# Reading the interface of a minibinder with a Nocardia carrier protein

The starting design is a helical minibinder of 76 residues, set against a carrier domain-containing protein from Nocardia, whose sequence here may cover just one domain.

Target sequence: MTQSTEIDADIRDAMVDIVAGVLELDAAEISWNGDFREDYDADSLQGIQILAALERRFGIIISPERLPEMVTLASTYALVLEALAEAGGGNGAR

Starting design: SEEEEELRRRLEEELEELREKARALAERAARRGLPAAELRFRAKERQIEAVQAHLRQHPDTPPEEIERFIRAVRAQ

Predicted starting complex, target first:
């Protein structure tokens, strides 16, 4: 079992495009650990926009209660992976 | 201020109109058997609802942030 430090490039690239689009930045301006609010001046409603765009792009649902965890690309990626696993799972009783 | 409060009220009315339109478009897409379009409109409706819920909890949200959101939604 991989203790994954490996980043899925397709998910990363899609996330970067979404976040850059919402924050009106070039993709190259966003670092993996950059703080959306402190480094890129994101407002609260832009966080909601990012969440919605991620849900649409990946066909997932992310509870709005998780918005405070969406601080960086890295923390947001973890949420996307968690939601993807939940969307693909559900065979525990079968 | 009075001006800021009136502007906020107008912006919140605009959000509700956009939400209702997104819902109507989603329902139309569903009736026409267009699941990709329905998904897009449901996502827009959900996004607006999340913003409305946020604004209820944060009455001091600057109107400029609401205006920016409305512009972004209309561009979708």
């Amino acid at each position: 079992m991989t203790q994954s430090t490996e980043i899925d490039a397709d998910i990363r690239d899609a996330m970067v495009d979404i976040v850059a689009g919402v924050l009106e930045l070039d993709a190259a301006e966003i670092s993996w650990n950059g703080d959306f609010r402190e480094d890129y001046d994101a407002d609260s409603l832009q966080g909601i926009q990012i969440l919605a765009a991620l849900e649409r792009r990946f066909g997932i649902i992310i509870s709005p209660e998780r918005l405070p965890e969406m601080v960086t690309l890295a923390s947001t990626y973890a949420l996307v992976l968690e939601a993807l696993a939940e969307a693909g799972g559900g065979n525990g009783a079968r | 201020s009075e001006e800021e409060e009136e502007l906020r009220r107008r912006l919140e009315e605009e959000l509700e109109e956009l939400r209702e339109k997104a819902r109507a478009l989603a329902e139309r897409a569903a009736r026409r058997g267009l699941p990709a379009a329905e998904l897009r409109f449901r996502a827009k409706e959900r996004q607006i609802e999340a913003v409305q819920a946020h604004l209820r909890q944060h009455p001091d949200t600057p109107p400029e942030e609401i205006e920016r959101f409305i512009r972004a939604v209309r561009a979708q």

The binder meets a mostly helical surface with its second and third helices. From the second, A43 leans on target R56, R46 forms a salt bridge with target E55, Q47 lies against target Q49 and A52, and V51 and H54 cover target L45 and I48. From the third, F69 rests on target L45 and Q49, R68 pairs with target D43 and touches target Q46, and E65 sits against target L45 and the like-charged D43.

All structures and outcomes here come from computation, and none has been measured. Each step is compared with the parent sequence, the best design up to that point.

## L11→H and A50→L

Binder L11, in the first helix, makes no lasting contact with the target, while A50, in the second, just grazes target I48. What happens when they become histidine and leucine?

Predicted binding is greatly improved, and both mutations enter the parent sequence. L50 rests against target I48 and P64, and binder R46 gains a hydrogen bond to the backbone of target I62. H11 stays off the interface. The likelier contributor is leucine, reaching nonpolar surface that alanine is too short to cover, though the two are not tested separately.

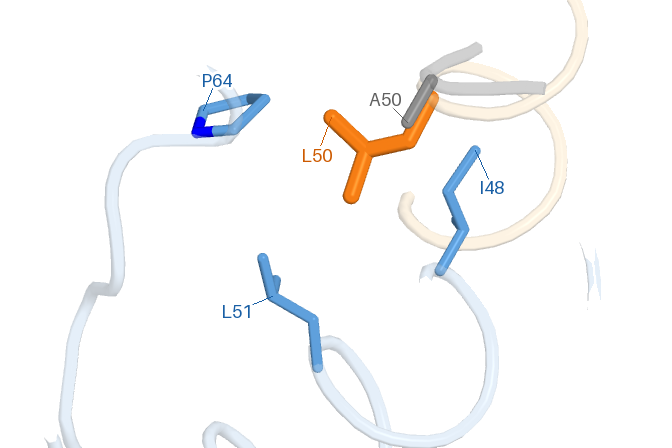
A50→L near target I48, L51 and P64, with the old side chain gray, the new one orange and target residues blue. Here and below, any dashes link polar atoms that lie close in one sampled model; the text follows the consensus of the predictions, so the two can differ.

## L39→D, A43→F and D60→G

Binder L39 and A43 both lean on target R56 from the second helix, and D60 lies in a loop with no regular target contact. How does the design fare with an acid, an aromatic ring and a glycine in these places?

It comes out ahead in the prediction and becomes the parent sequence. D39 forms a salt bridge with target R56, F43 spreads over target A52, A53 and R56, and G60 stays clear. Binder R40 loosens from target R56, and binder R46 loses its hydrogen bond to target I62. Charge pairing and broader nonpolar cover plausibly outweigh those losses, but the credit belongs to the set.

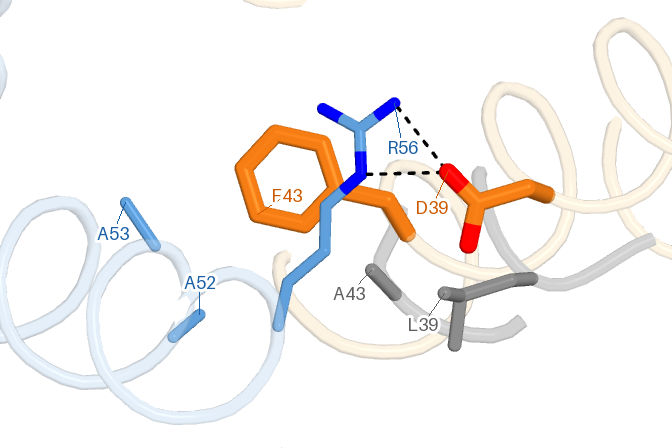
A43→F and L39→D with target A52, A53 and R56.

## Q47→L and I48→V

In the parent sequence, binder Q47 hydrogen bonds to target Q49, while its neighbor, binder I48, has no steady partner on the target. What follows from leucine and valine here?

The pair is predicted to be damaging and is dropped. L47 lies against target I48 and Q49, V48 stays out of contact, and binder E65 slips off target L45. Leucine's side chain cannot hydrogen bond, so the added nonpolar contact may be a poor trade for glutamine's amide.

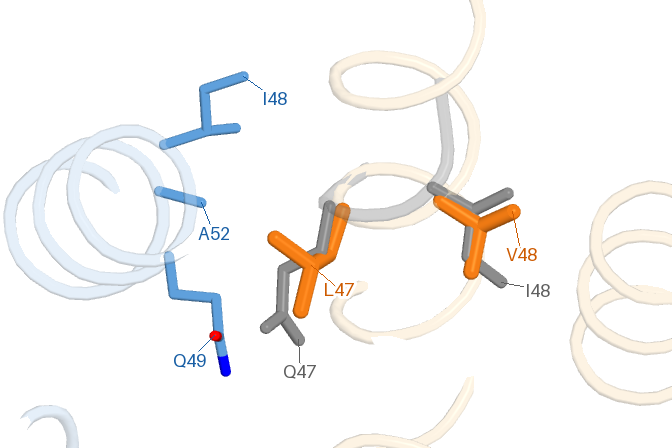
Q47→L and I48→V with target I48, Q49 and A52.

## L55→N and F69→Y

Binder L55, in the second helix, brushes target L45, and F69 rests on target L45 and Q49. What does making both more polar do?

Predicted binding is sharply reduced, so the parent sequence stands. N55 and Y69 touch the same residues as before, but the hydrogen bonds from binder Q47 to target Q49 and from binder R68 to target Q46 disappear. Polar groups may sit poorly around target L45, or asparagine, a weak helix former, may unsettle the binder.

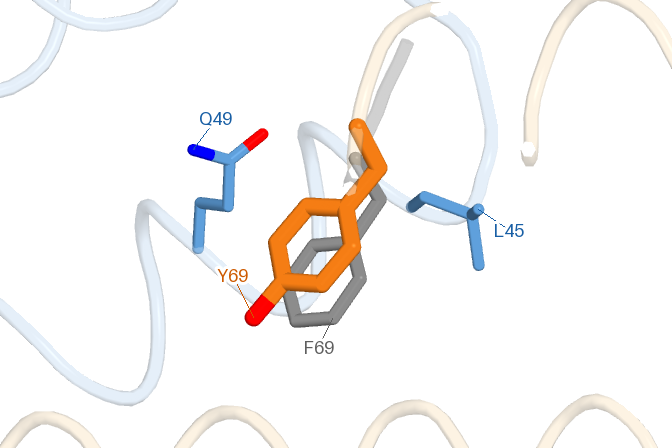
F69→Y with target L45 and Q49.

## F43→A and L50→A

Binder F43 covers target A52, A53 and R56, and L50 sits against target I48. What if both return to alanine?

The predicted effect is strongly negative, and the mutations are discarded. The binder has no reliable placement, so there are no new contacts to read. The result suggests that nonpolar bulk at one or both positions anchors the second helix.

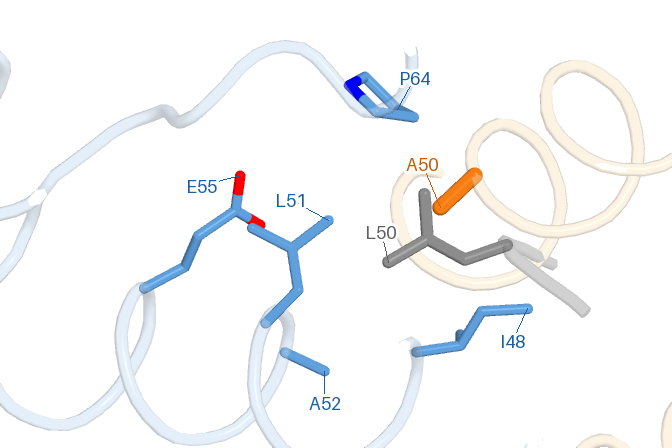
L50→A with target I48, L51, A52, E55 and P64.

## D39→E, R40→K and E65→Q

Binder D39 pairs with target R56, which R40 only skims, and E65 lies against target D43 and L45. How do three conservative mutations compare with the parent sequence?

They come out behind in the prediction and are not kept. E39 retains the salt bridge, K40 still skims target R56, and Q65 keeps both contacts without the negative charge. Binder Q47 loses its hydrogen bond to target Q49, but the contacts offer no clear explanation.

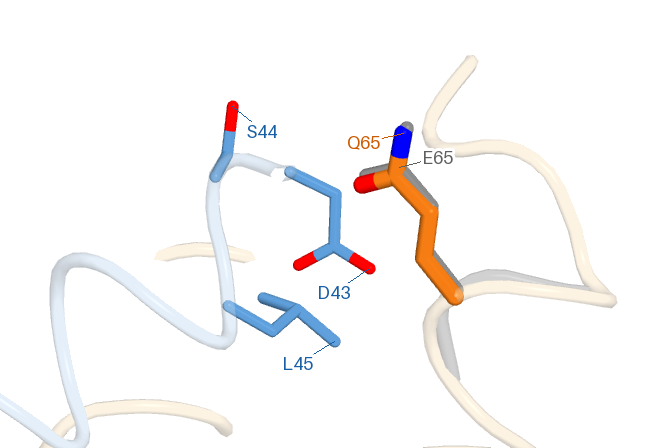
E65→Q with target D43, S44 and L45.

## E65→S and R68→K

Binder E65 holds a negative charge near target D43, while R68 forms a salt bridge with that residue and a hydrogen bond with target Q46. What do serine and lysine make of this corner?

The pair is predicted to be tolerated, with no clear gain, so the parent sequence stays. S65 hydrogen bonds to target D43 and touches target L45, as binder T61 now does too. K68 only grazes target D43 and Q46, and the bond from binder Q47 to target Q49 goes. Gains and losses may cancel, and evidently neither bond is indispensable.

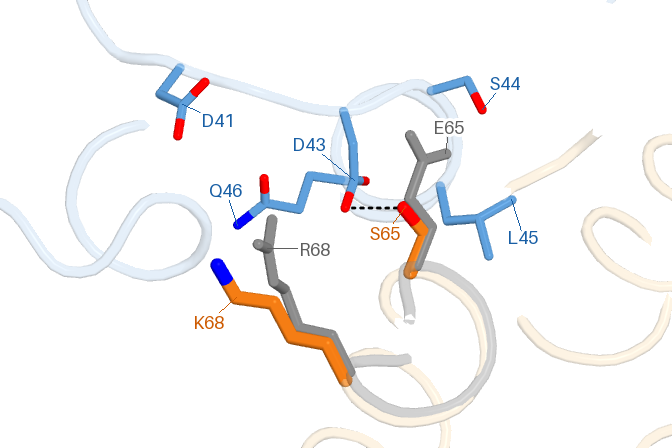
E65→S and R68→K with target D41, D43, S44, L45 and Q46.

## F69→T and A72→R

In the third helix, binder F69 lies over target L45 and Q49, and A72 just reaches target Q49. What comes of shrinking one and enlarging the other?

This is predicted to destabilize the complex severely and is set aside. T69 contacts only target L45, and R72 merely brushes target D43, Q46 and Q49. Binder L50 and V51 lose their hold on target I48. Losing the ring or crowding position 72 may shift the binder on the nonpolar patch.

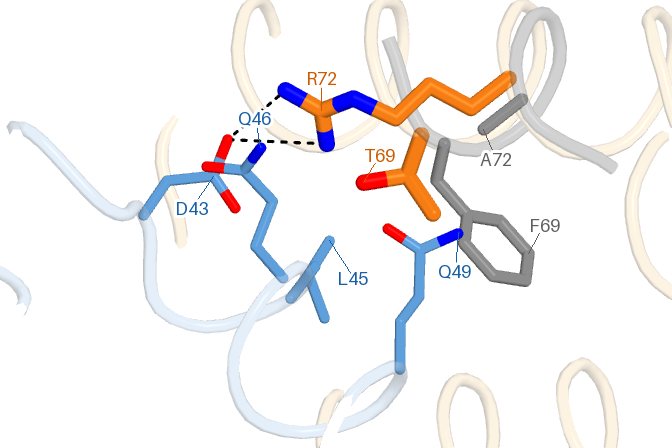
A72→R and F69→T with target D43, L45, Q46 and Q49.

## D39→N, F43→R and A72→M

Binder D39 and F43 both engage target R56, with F43 also covering target A52 and A53, while A72 grazes target Q49. How do asparagine, arginine and methionine fare?

The design falls far behind in the prediction and is not carried forward. No trustworthy binding arrangement emerges. Removing an acid and adding a positive charge beside target R56 is a plausible cause, although M72 may contribute.

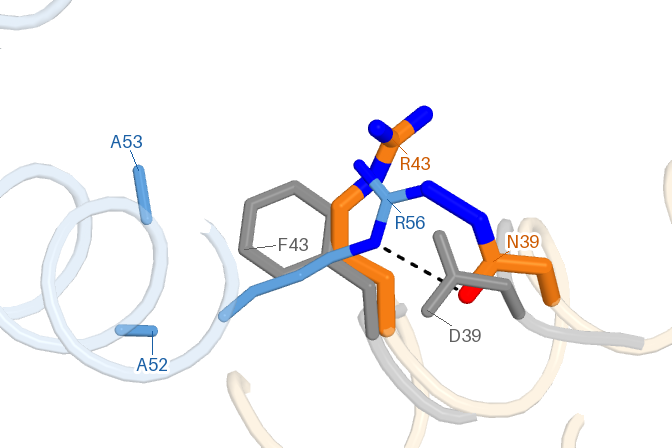
F43→R and D39→N with target A52, A53 and R56.

## E65→K and A72→S

Binder E65 sits against target D43 and L45, and A72 is at the edge of target Q49. What does a charge reversal do alongside a small polar side chain?

Predicted binding is essentially unchanged, and the parent sequence is retained. K65 touches target D43 without a salt bridge, and S72 hydrogen bonds to target Q49. Meanwhile binder R68 leaves target Q46 and F69 leaves target L45. The charge at 65 seems to count for little, unless opposing effects balance.

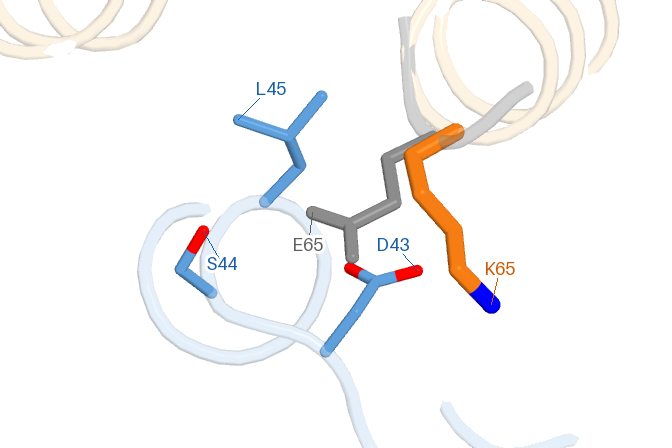
E65→K with target D43, S44 and L45.

## D39→R and Q57→A

Binder D39 makes the salt bridge with target R56, whereas Q57, farther along the same helix, has no lasting target contact. What is the effect of arginine and alanine?

The mutations are predicted to be very damaging and are dropped. Neither new residue holds contact with the target. Binder V51 and H54 leave target L45, while binder L50 and A53 meet target L51 and P64, respectively. Replacing attraction to target R56 with repulsion probably displaces the helix.

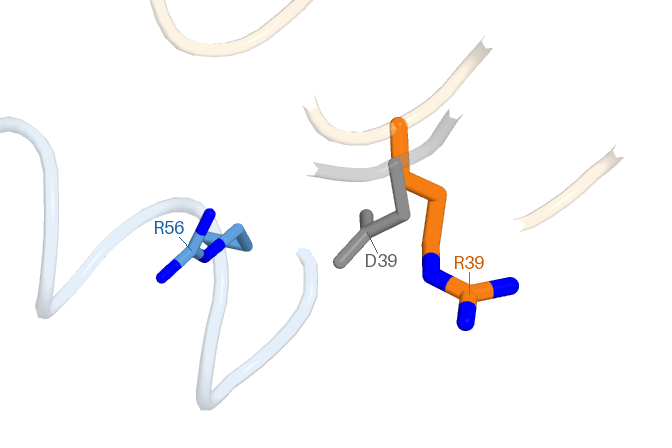
D39→R with target R56.

## R68→Q and Q76→N

Binder R68 bonds to target D43 and Q46, and the terminal Q76 lightly touches target Q49. What happens with a shorter, neutral side chain at each?

Predicted binding is much reduced, leaving the parent sequence in place. Q68 has no steady target contact, N76 still skims target Q49, and binder V51 and H54 come off target L45. Since lysine at 68 is tolerated alongside S65, a positive charge near target D43 may matter more than arginine's particular bonds.

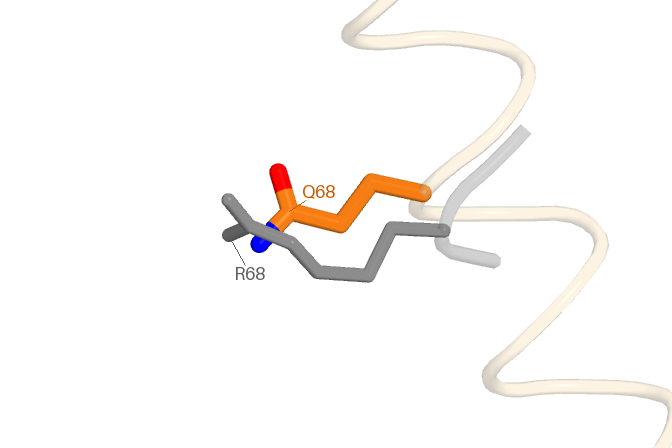
R68→Q, with the old binder laid onto the new pose and no target residue near enough to draw.

## F43→I and E65→R

Binder F43 spans target A52, A53 and R56, and E65 adjoins target D43 and L45. Where do isoleucine and arginine take the design?

The predicted effect is large and negative, so neither is kept. I43 reaches only target R56, R65 touches only target D43, and binder F69 loses target L45. Because lysine at 65 is tolerated alongside S72, suspicion falls more on the missing ring at 43, though this step cannot separate them.

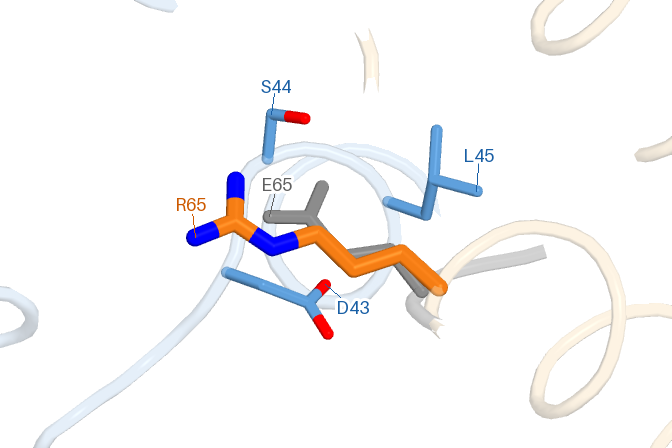
E65→R with target D43, S44 and L45.

## Q47→R, V51→F and F69→W

Binder Q47 hydrogen bonds to target Q49, V51 fits against target L45 and I48, and F69 covers target L45 and Q49. What if all three grow?

The set is predicted to destabilize the complex greatly and is discarded. R47 meets target A52, F51 only grazes target I48, and W69 keeps just target L45. Binder H54 loses target L45, and binder R68 loses its salt bridge to target D43. This closely fitted region probably lacks room for so much bulk.

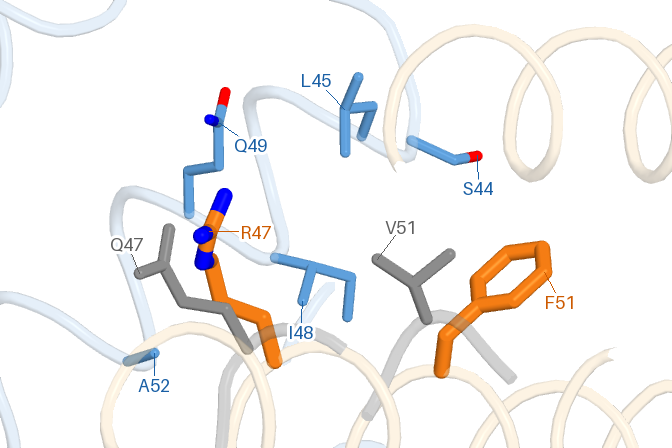
Q47→R and V51→F with target S44, L45, I48, Q49 and A52.

## Q47→E and R68→Y

Binder Q47 bonds to target Q49, and R68 to target D43 and Q46. How do glutamate and tyrosine compare?

They come out behind in the prediction, and the parent sequence holds. E47 only skims target I48, Q49 and A52. Y68 hydrogen bonds to target D43 and touches target L45, from which binder V51 and H54 withdraw. Tyrosine's contacts apparently do not make up for the lost charge pair and amide.

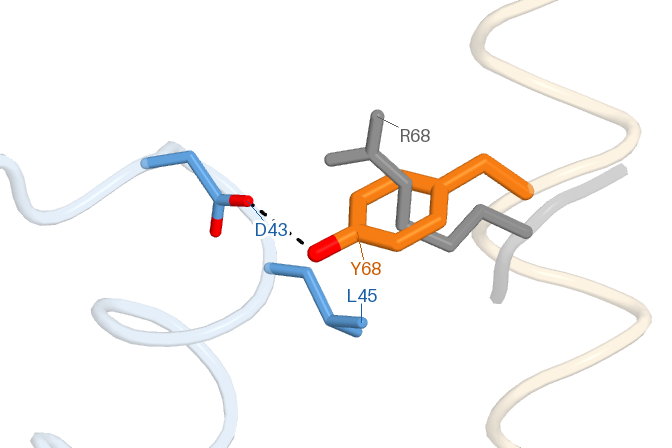
R68→Y with target D43 and L45, the old binder laid onto the new pose.

## F43→L and A72→M

Binder F43 lies across target A52, A53 and R56, and A72 makes faint contact with target Q49. What do leucine and methionine bring?

Predicted binding is greatly reduced, and the pair is not adopted. L43 touches the same three residues, M72 reaches target E24, and binder Q47 bonds to the backbone of target Q49. The contacts hardly explain so large a drop. Leucine may fit less well than a flat ring, or methionine may be too big at 72.

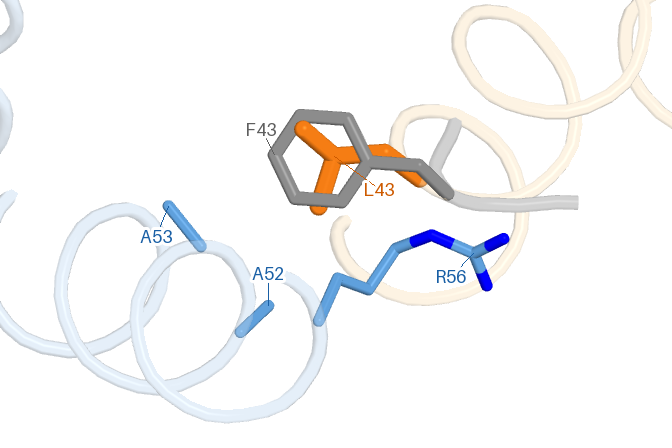
F43→L with target A52, A53 and R56.

## The resulting design

The best design overall carries L11→H, L39→D, A43→F, A50→L and D60→G. It comes out far ahead of the start in the prediction, with a confidently modelled interface.

Final design: SEEEEELRRRHEEELEELREKARALAERAARRGLPAAEDRFRFKERQIELVQAHLRQHPGTPPEEIERFIRAVRAQ

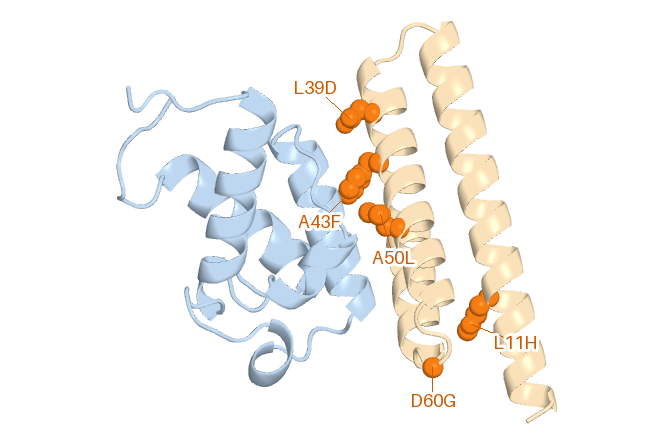
The whole final complex, with the target pale blue, the binder pale orange and side chains that differ from the start as orange spheres.

## What this target wants

Since every step combines mutations, these preferences are inferences. The predictions favor aspartate at binder position 39 facing target R56, and phenylalanine at 43 over target A52, A53 and R56. They favor leucine at 50 against target I48, with V51, H54 and F69 retained around target L45 and its neighbors.

Around that core, the preferred design keeps glutamine at 47 for target Q49 and a positive side chain at 68 near target D43. Binder R46 pairs with target E55, though it is never varied. Position 65 appears permissive, accepting serine or lysine in the combinations tried, while 72 seems to suit a small residue.

The predictions argue against positive charge at 39 or 43, losing the ring at 43, neutralizing 68, long side chains at 72, and extra bulk or polarity around target L45 and I48.